User: The target is an HPr family phosphocarrier protein from Bacillota.

Target sequence: MVEEKVVLDNDIGLMGRPAANFIQTAKKFLADVYLERDHKVFNGKSIMSVLSMGAGKGAKFTLRTDGPDEKEALEALLTYLKHDITLY

Starting binder: SSIEAIVEEVKQLIDDAEGISESEKDIASELIQELGSAPPGSKRYKKAEDRLEEFLEAFIAEFAQ

A model of the two together, with the target as the first chain:
Amino acid sequence: MVEEKVVLDNDIGLMGRPAANFIQTAKKFLADVYLERDHKVFNGKSIMSVLSMGAGKGAKFTLRTDGPDEKEALEALLTYLKHDITLY
Amino acid sequence: SSIEAIVEEVKQLIDDAEGISESEKDIASELIQELGSAPPGSKRYKKAEDRLEEFLEAFIAEFAQ
């Protein structure tokens, strides 16, 4: 299990198309993906769960991956959240 | 409420998608209405949420574009 703290810097946050792109990336990996915010845990492979987190610009949460490819999953999702999310 | 925000986000995703037919949008609209009217934490809410999850997953590539 590995984890990293994230602060969103894009205008929309992790909603709309950014959320859909996150899900598509997360589903490429075998590891479970969790987002933790305000003492609640969200399923990072569930679009309804991610939308329910309501993470707008400046939101802070922990990204956690747990599984055989957990390091690769964490790196890919961090790259998406820190760099690619602003491209869309 | 947070449920109202989720309803609006899902509506926007559906409206923006090009590869979803009008009949499929009508199905999604019914599920969204059920989600917004069901008591949070209820069996009705969970069922609507699960069906919406299935619907959105079937079209995730259309939303991710």

Expert: All structures and outcomes here are computed predictions, not measurements.

User: The first step changes binder valine 10 to phenylalanine and glutamate 49 to histidine. Both original residues rest against target Met48. What happens?

Expert: Predicted binding is reduced, so the starting design remains the current lead. His49 stays on Met48, but Phe10 shifts to target Leu51, and binder Glu53 loses its hydrogen bonds to the target backbone. The bulkier ring may nudge the binder out of position.

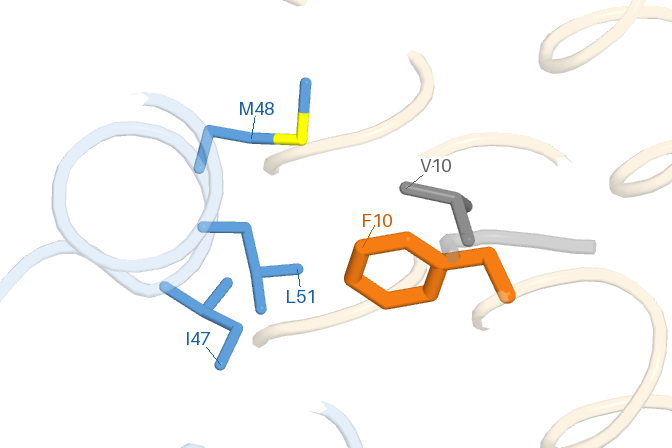
Valine 10 to phenylalanine near target Met48 and Leu51, with the old side chain gray, the new one orange and target residues blue. Dashes in these pictures mark polar contacts in a single prediction; the description keeps to bonds found in a majority of the models.

User: What about valine 10 to alanine with glutamate 53 to lysine? Val10 touches target Met48, while Glu53 hydrogen-bonds to target Ser46 and the backbone of Ile47 and Met48.

Expert: Predicted affinity falls sharply, and no reliable binding arrangement emerges. Lysine cannot accept hydrogen bonds as a carboxylate does, a plausible cause, although alanine also offers less packing surface.

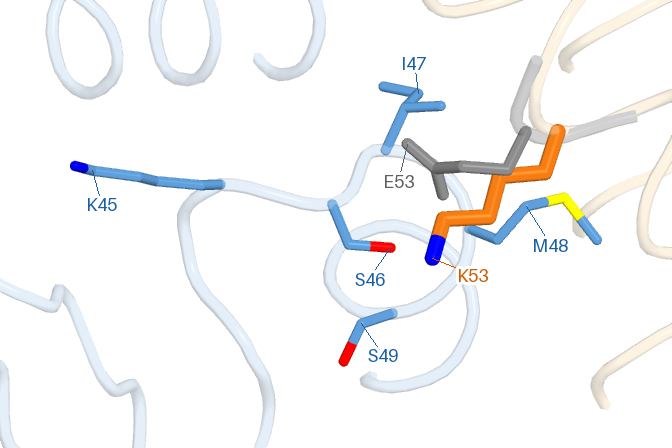
Glutamate 53 to lysine, beside target Ser46, Ile47 and Met48.

User: And aspartate 16 to tryptophan with glutamate 49 to glutamine? Asp16 grazes target Arg17, and Glu49 lies against target Met48.

Expert: This variant greatly underperforms in silico. Its placement is uncertain, so contacts cannot explain why, though tryptophan may be too bulky for this edge of the interface.

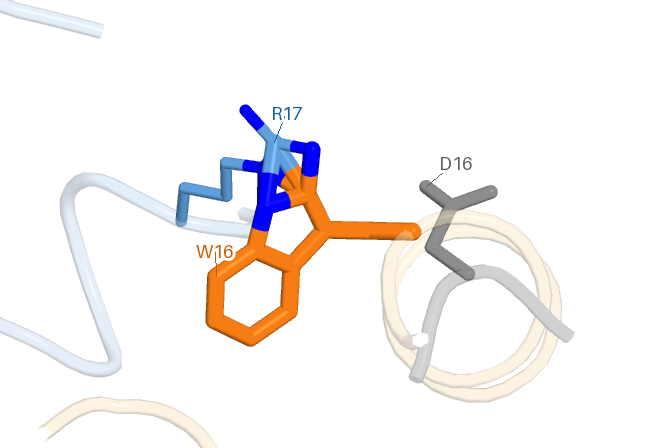
Aspartate 16 to tryptophan, near target Arg17.

User: Next come leucine 56 to valine and alanine 64 to glutamate, in the third helix. Leu56 covers target Ile47 and Met48, and Ala64 meets target Ala20 and Asn21.

Expert: The pair is predicted to weaken binding severely, leaving no trustworthy complex. Valine may fall short of the hydrophobic patch, and glutamate may crowd a spot suited to a methyl group.

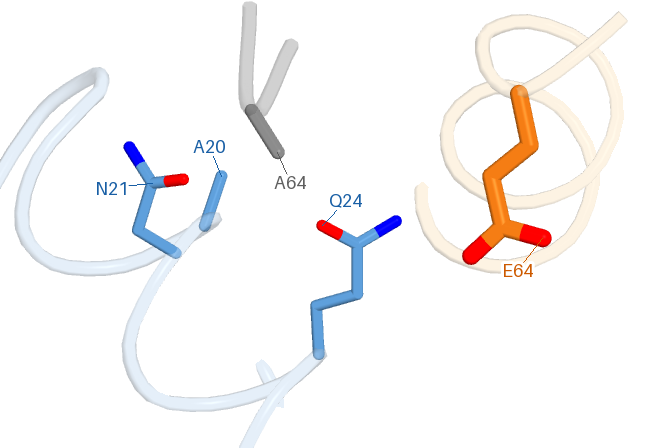
Alanine 64 to glutamate, overlaid on the current lead's pose, near target Ala20, Asn21 and Gln24.

User: How about glutamate 53 to proline with alanine 61 to leucine? Glu53 bonds around target Ser46, while Ala61 only brushes target Gln24.

Expert: Predicted binding is greatly reduced, with no dependable docking. Proline removes the carboxylate and probably distorts the helix; leucine's share is unknown.

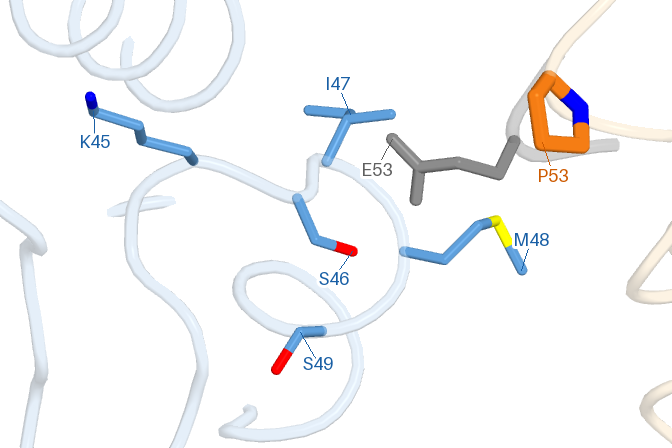
Glutamate 53 to proline, overlaid on the current lead's pose, beside target Ser46, Ile47 and Met48.

User: What of glutamate 9 to asparagine with phenylalanine 63 to tyrosine? Glu9 touches target Met15 and bonds to Gly16's backbone, and Phe63's backbone bonds to target Arg17.

Expert: These mutations are expected to reduce affinity. Asn9 keeps its partners and adds target Leu51, but Tyr63 hardly reaches Arg17, and binder Glu53 loses its bond to target Ile47. The lost hydrogen bonds may outweigh the added packing.

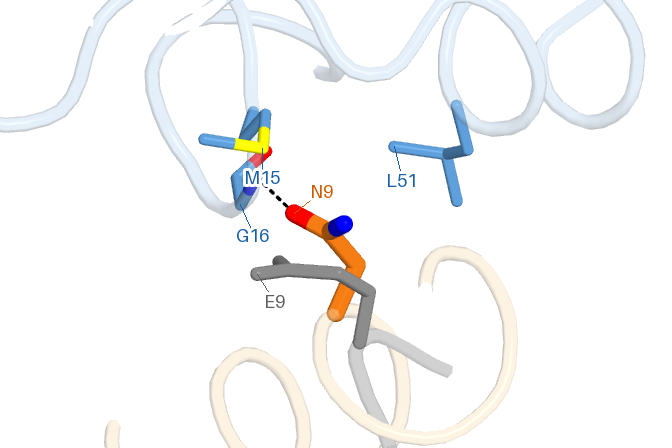
Glutamate 9 to asparagine, near target Met15, Gly16 and Leu51.

User: Then isoleucine 6 to valine with glutamate 53 to leucine? Ile6 leans on target Ser52, and Glu53 both bonds to and lies against target Met48.

Expert: Predicted affinity falls steeply, and the binder finds no convincing position. Leucine could offer packing but no side-chain hydrogen bonds, which probably matters more than the trimmed isoleucine.

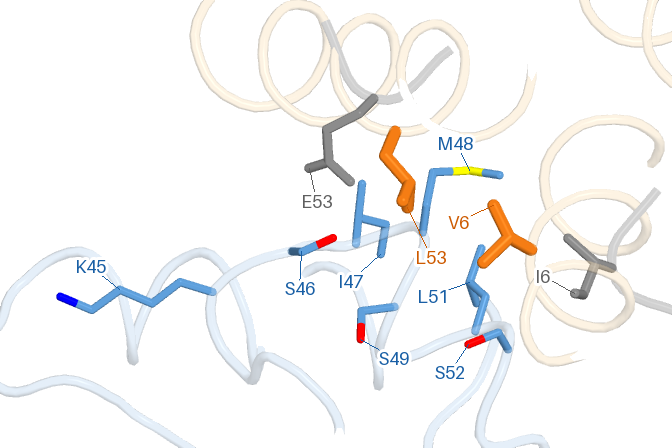
Glutamate 53 to leucine and isoleucine 6 to valine, overlaid on the current lead's pose, near target Ser46, Met48 and Ser52.

User: Consider glutamate 53 to aspartate with phenylalanine 63 to tyrosine. The originals bond to the target's Ser46 region and Arg17, respectively.

Expert: The design underperforms in silico by a wide margin, with no reliable pose. Aspartate keeps the charge, but its shorter reach may be hard to accommodate in this design, and tyrosine may contribute too.

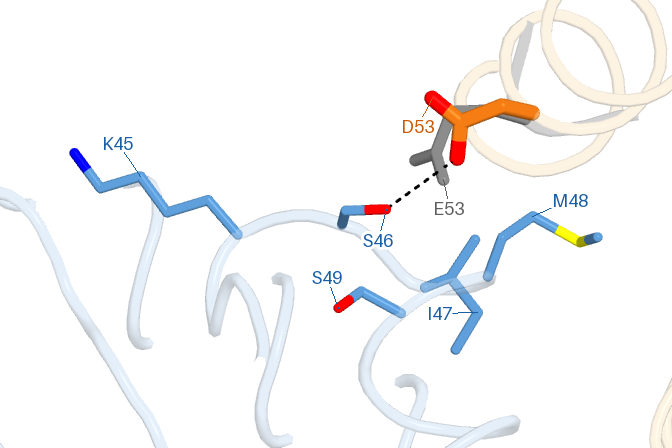
Glutamate 53 to aspartate, beside target Ser46, Ile47 and Met48.

User: And glutamate 53 to phenylalanine with glutamine 65 to tryptophan? Glu53 bonds around target Ser46, and the terminal Gln65 uses its backbone to bond to target Arg17.

Expert: Predicted binding is heavily reduced, and the complex is too uncertain to read. A phenyl ring would likely leave the target's backbone amides without partners, though tryptophan's effect cannot be separated.

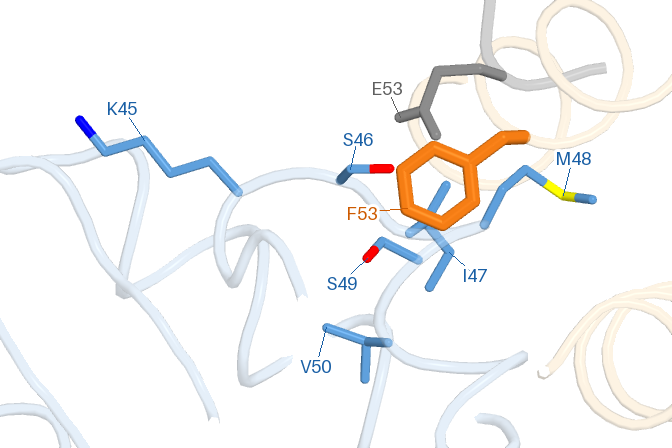
Glutamate 53 to phenylalanine, overlaid on the current lead's pose, beside target Ser46, Ile47 and Met48.

User: What about aspartate 16 to serine with glutamate 57 to serine? Asp16 skims target Arg17, and Glu57 forms a salt bridge with target Lys27.

Expert: Predicted affinity rises sharply, and both serines enter the current lead. Ser57 hydrogen-bonds to Lys27, while Ser16 makes no lasting contact. These contacts do not explain the gain; perhaps shedding negative charge eases repulsion within this acidic binder.

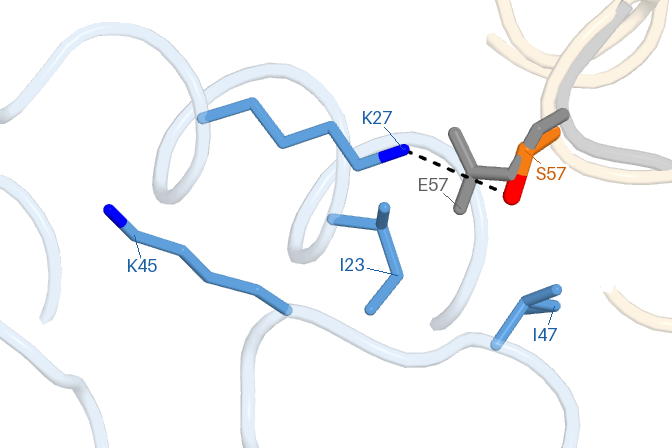
Glutamate 57 to serine, near target Lys27 and Ile47.

User: Next is glutamate 9 to arginine, in the first helix. Glu9 now rests on target Met15.

Expert: This mutation is predicted to strengthen binding and is kept. Arg9 retains Met15, reaches target Leu51 and Gly54, and hydrogen-bonds to Leu51's backbone. Its long chain and donor tip seem to suit a greasy surface bordered by an exposed carbonyl.

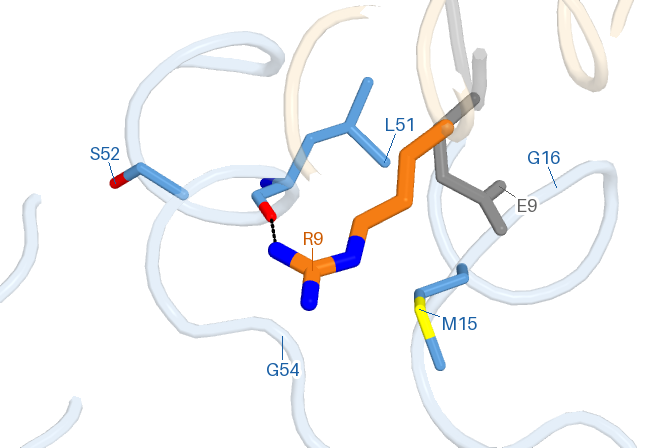
Glutamate 9 to arginine, near target Met15, Leu51 and Gly54.

User: How does glutamate 53 to aspartate fare with glutamine 65 to asparagine? Glu53 still bonds around target Ser46, while Gln65 now only grazes target Arg17.

Expert: It underperforms the current lead in silico. Asp53 preserves the hydrogen bonds, and Asn65's backbone bonds to target Asn21, so the contacts give no clear reason. The shorter acid may bond with poorer geometry.

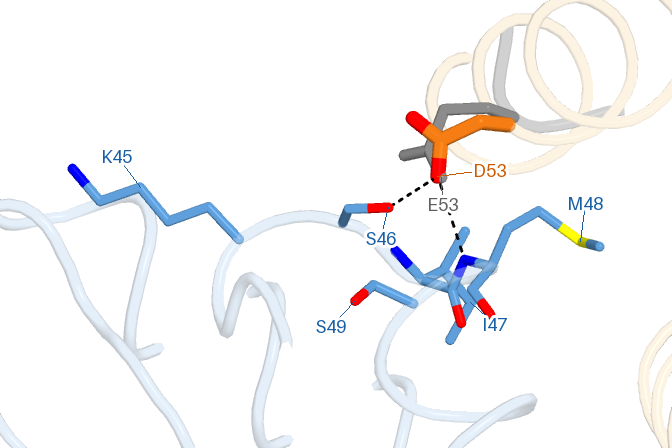
Glutamate 53 to aspartate, with target Ser46, Ile47 and Met48.

User: And isoleucine 6 to valine with glutamine 65 to histidine? Ile6 sits against target Ser52, and Gln65 brushes target Arg17.

Expert: Predicted affinity falls. His65's backbone bonds to target Asn21, but Val6 scarcely reaches target Met48, Leu51 or Ser52, suggesting that isoleucine's extra carbon fills useful space.

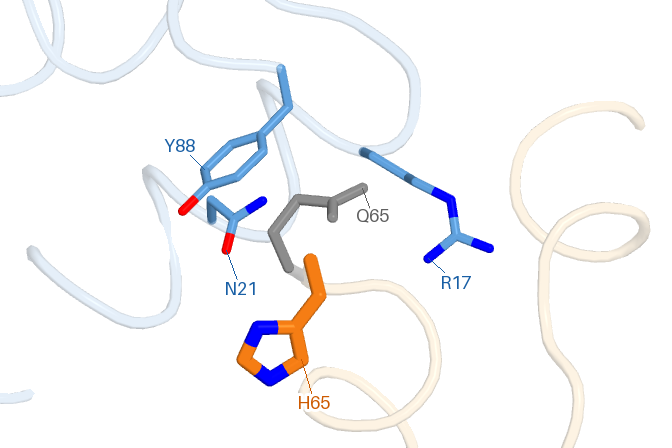
Glutamine 65 to histidine, near target Arg17, Asn21 and Tyr88.

User: What follows from arginine 9 to histidine with alanine 64 to lysine? Arg9 spans target Met15, Leu51 and Gly54, and Ala64 nestles against target Ala20 and Asn21.

Expert: Together they are expected to reduce affinity greatly. His9 loses Gly54, Lys64 moves to target Gln24, and binder Leu56 leaves target Met48. Lysine may be too large for alanine's niche, displacing the helix.

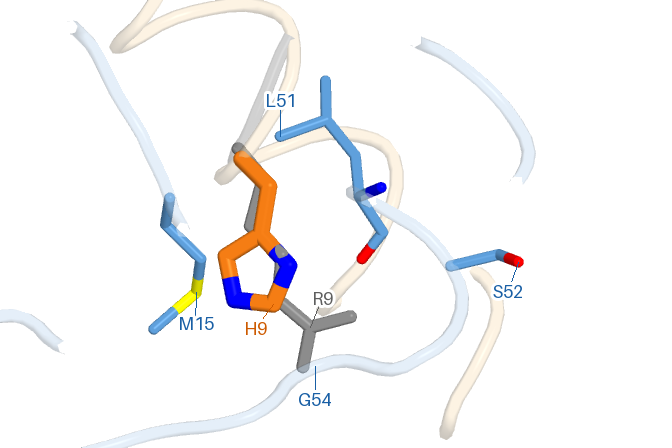
Arginine 9 to histidine, near target Met15, Leu51 and Gly54.

User: Then glutamate 49 to aspartate with isoleucine 60 to valine? Glu49 touches target Met48, and Ile60 contacts target Ala20, Ile23 and Ile47.

Expert: Predicted binding is much reduced. Asp49 keeps Met48, but Val60 trades both isoleucines for target Gln24, and binder Leu56 and Ala64 lose packing. Isoleucine's bulk probably helps seat the whole helix.

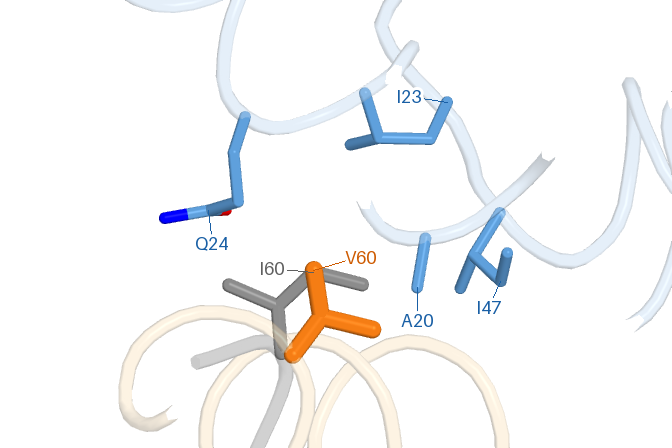
Isoleucine 60 to valine, among target Ala20, Ile23, Gln24 and Ile47.

User: How about glutamate 49 to tryptophan with phenylalanine 63 to tyrosine? Glu49 meets target Met48, while Phe63 skims target Arg17 and Ala20.

Expert: This step is predicted to weaken binding. Trp49 contacts Met48 and Tyr63 grazes Arg17, but binder Leu56 loses Met48 and binder Ala64 loses target Asn21. Either larger ring could be shifting the helix.

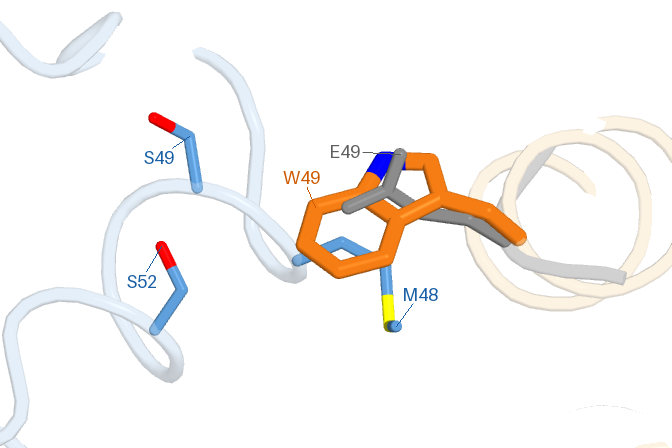
Glutamate 49 to tryptophan, near target Met48, Ser49 and Ser52.

User: And leucine 13 to phenylalanine with glutamate 53 to aspartate? Leu13 lies on target Gly16 and Ile47, and Glu53 bonds around target Ser46.

Expert: The variant underperforms in silico. Phe13 adds target Ala20 and Leu51, and Asp53 keeps the hydrogen bonds, but binder Arg9 and Leu56 lose packing against target Leu51 and Met48, respectively. The ring may gain contacts at its neighbours' expense.

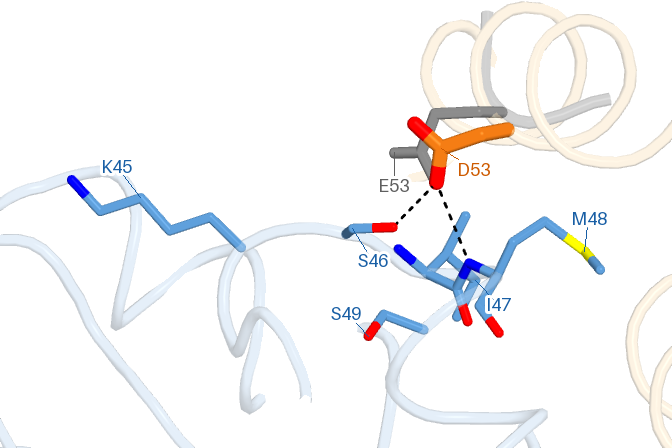
Glutamate 53 to aspartate, near target Ser46, Ile47 and Met48.

User: What about leucine 35 to phenylalanine, in the second helix, with glutamate 49 to phenylalanine? Leu35 hardly reaches target Met48, while Glu49 rests on it.

Expert: The pair is expected to enhance affinity and joins the current lead. Both rings press against Met48, although binder Val10 loses it. Aromatic faces suit methionine's flexible, sulfur-bearing chain, a likely explanation, but neither mutation can be credited alone.

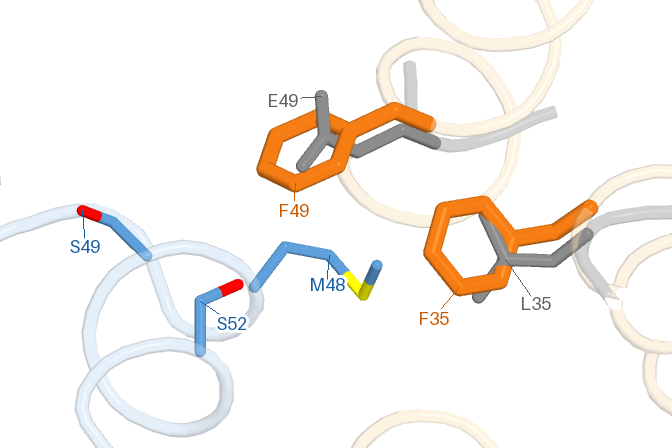
Glutamate 49 to phenylalanine and leucine 35 to phenylalanine, near target Met48, Ser49 and Ser52.

User: And phenylalanine 49 to histidine with leucine 56 to tyrosine? Both originals contact target Met48, and Leu56 also touches target Ile47.

Expert: Predicted affinity falls substantially. His49 keeps Met48, but Tyr56 holds only Ile47, which binder Ile60 loses. Tyrosine may crowd this patch, while histidine offers a less hydrophobic face.

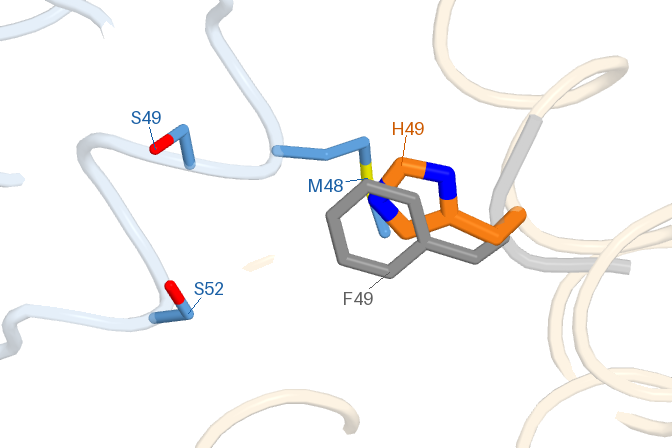
Phenylalanine 49 to histidine, near target Met48, Ser49 and Ser52.

User: Which design is best overall, and what does this target want?

Expert: The best carries Arg9, Ser16, Phe35, Phe49 and Ser57, and far outperforms the starting design in silico.

Final binder: SSIEAIVERVKQLIDSAEGISESEKDIASELIQEFGSAPPGSKRYKKAFDRLEEFLSAFIAEFAQ

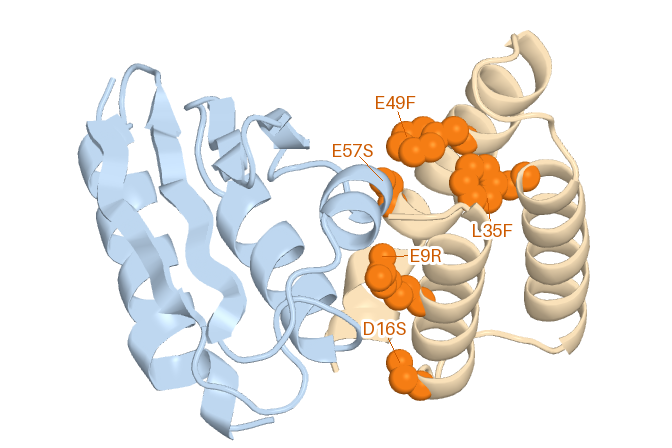
The final complex, with the target pale blue, the binder pale orange and side chains that differ from the start as orange spheres.

The predictions favor glutamate at binder position 53, accepting hydrogen bonds from target Ser46 and the backbone of Ile47 and Met48. Every variant replacing it fares worse, though each carries another mutation too. Around it, they favor hydrophobic packing: binder Phe35, Phe49, Leu52 and Leu56 surround target Met48, and binder Leu13, Leu56 and Ile60 cover target Ile47.

Toward the edges, they favor arginine at binder position 9 to reach target Leu51's backbone, a small residue at 64 against target Ala20 and Asn21, and the serine pair over acids at 16 and 57. With the caution that paired mutations allow, they argue against shortening binder Ile6, Leu56 or Ile60, placing large rings at 10, 13, 16 or 56, and putting long, charged side chains at 64.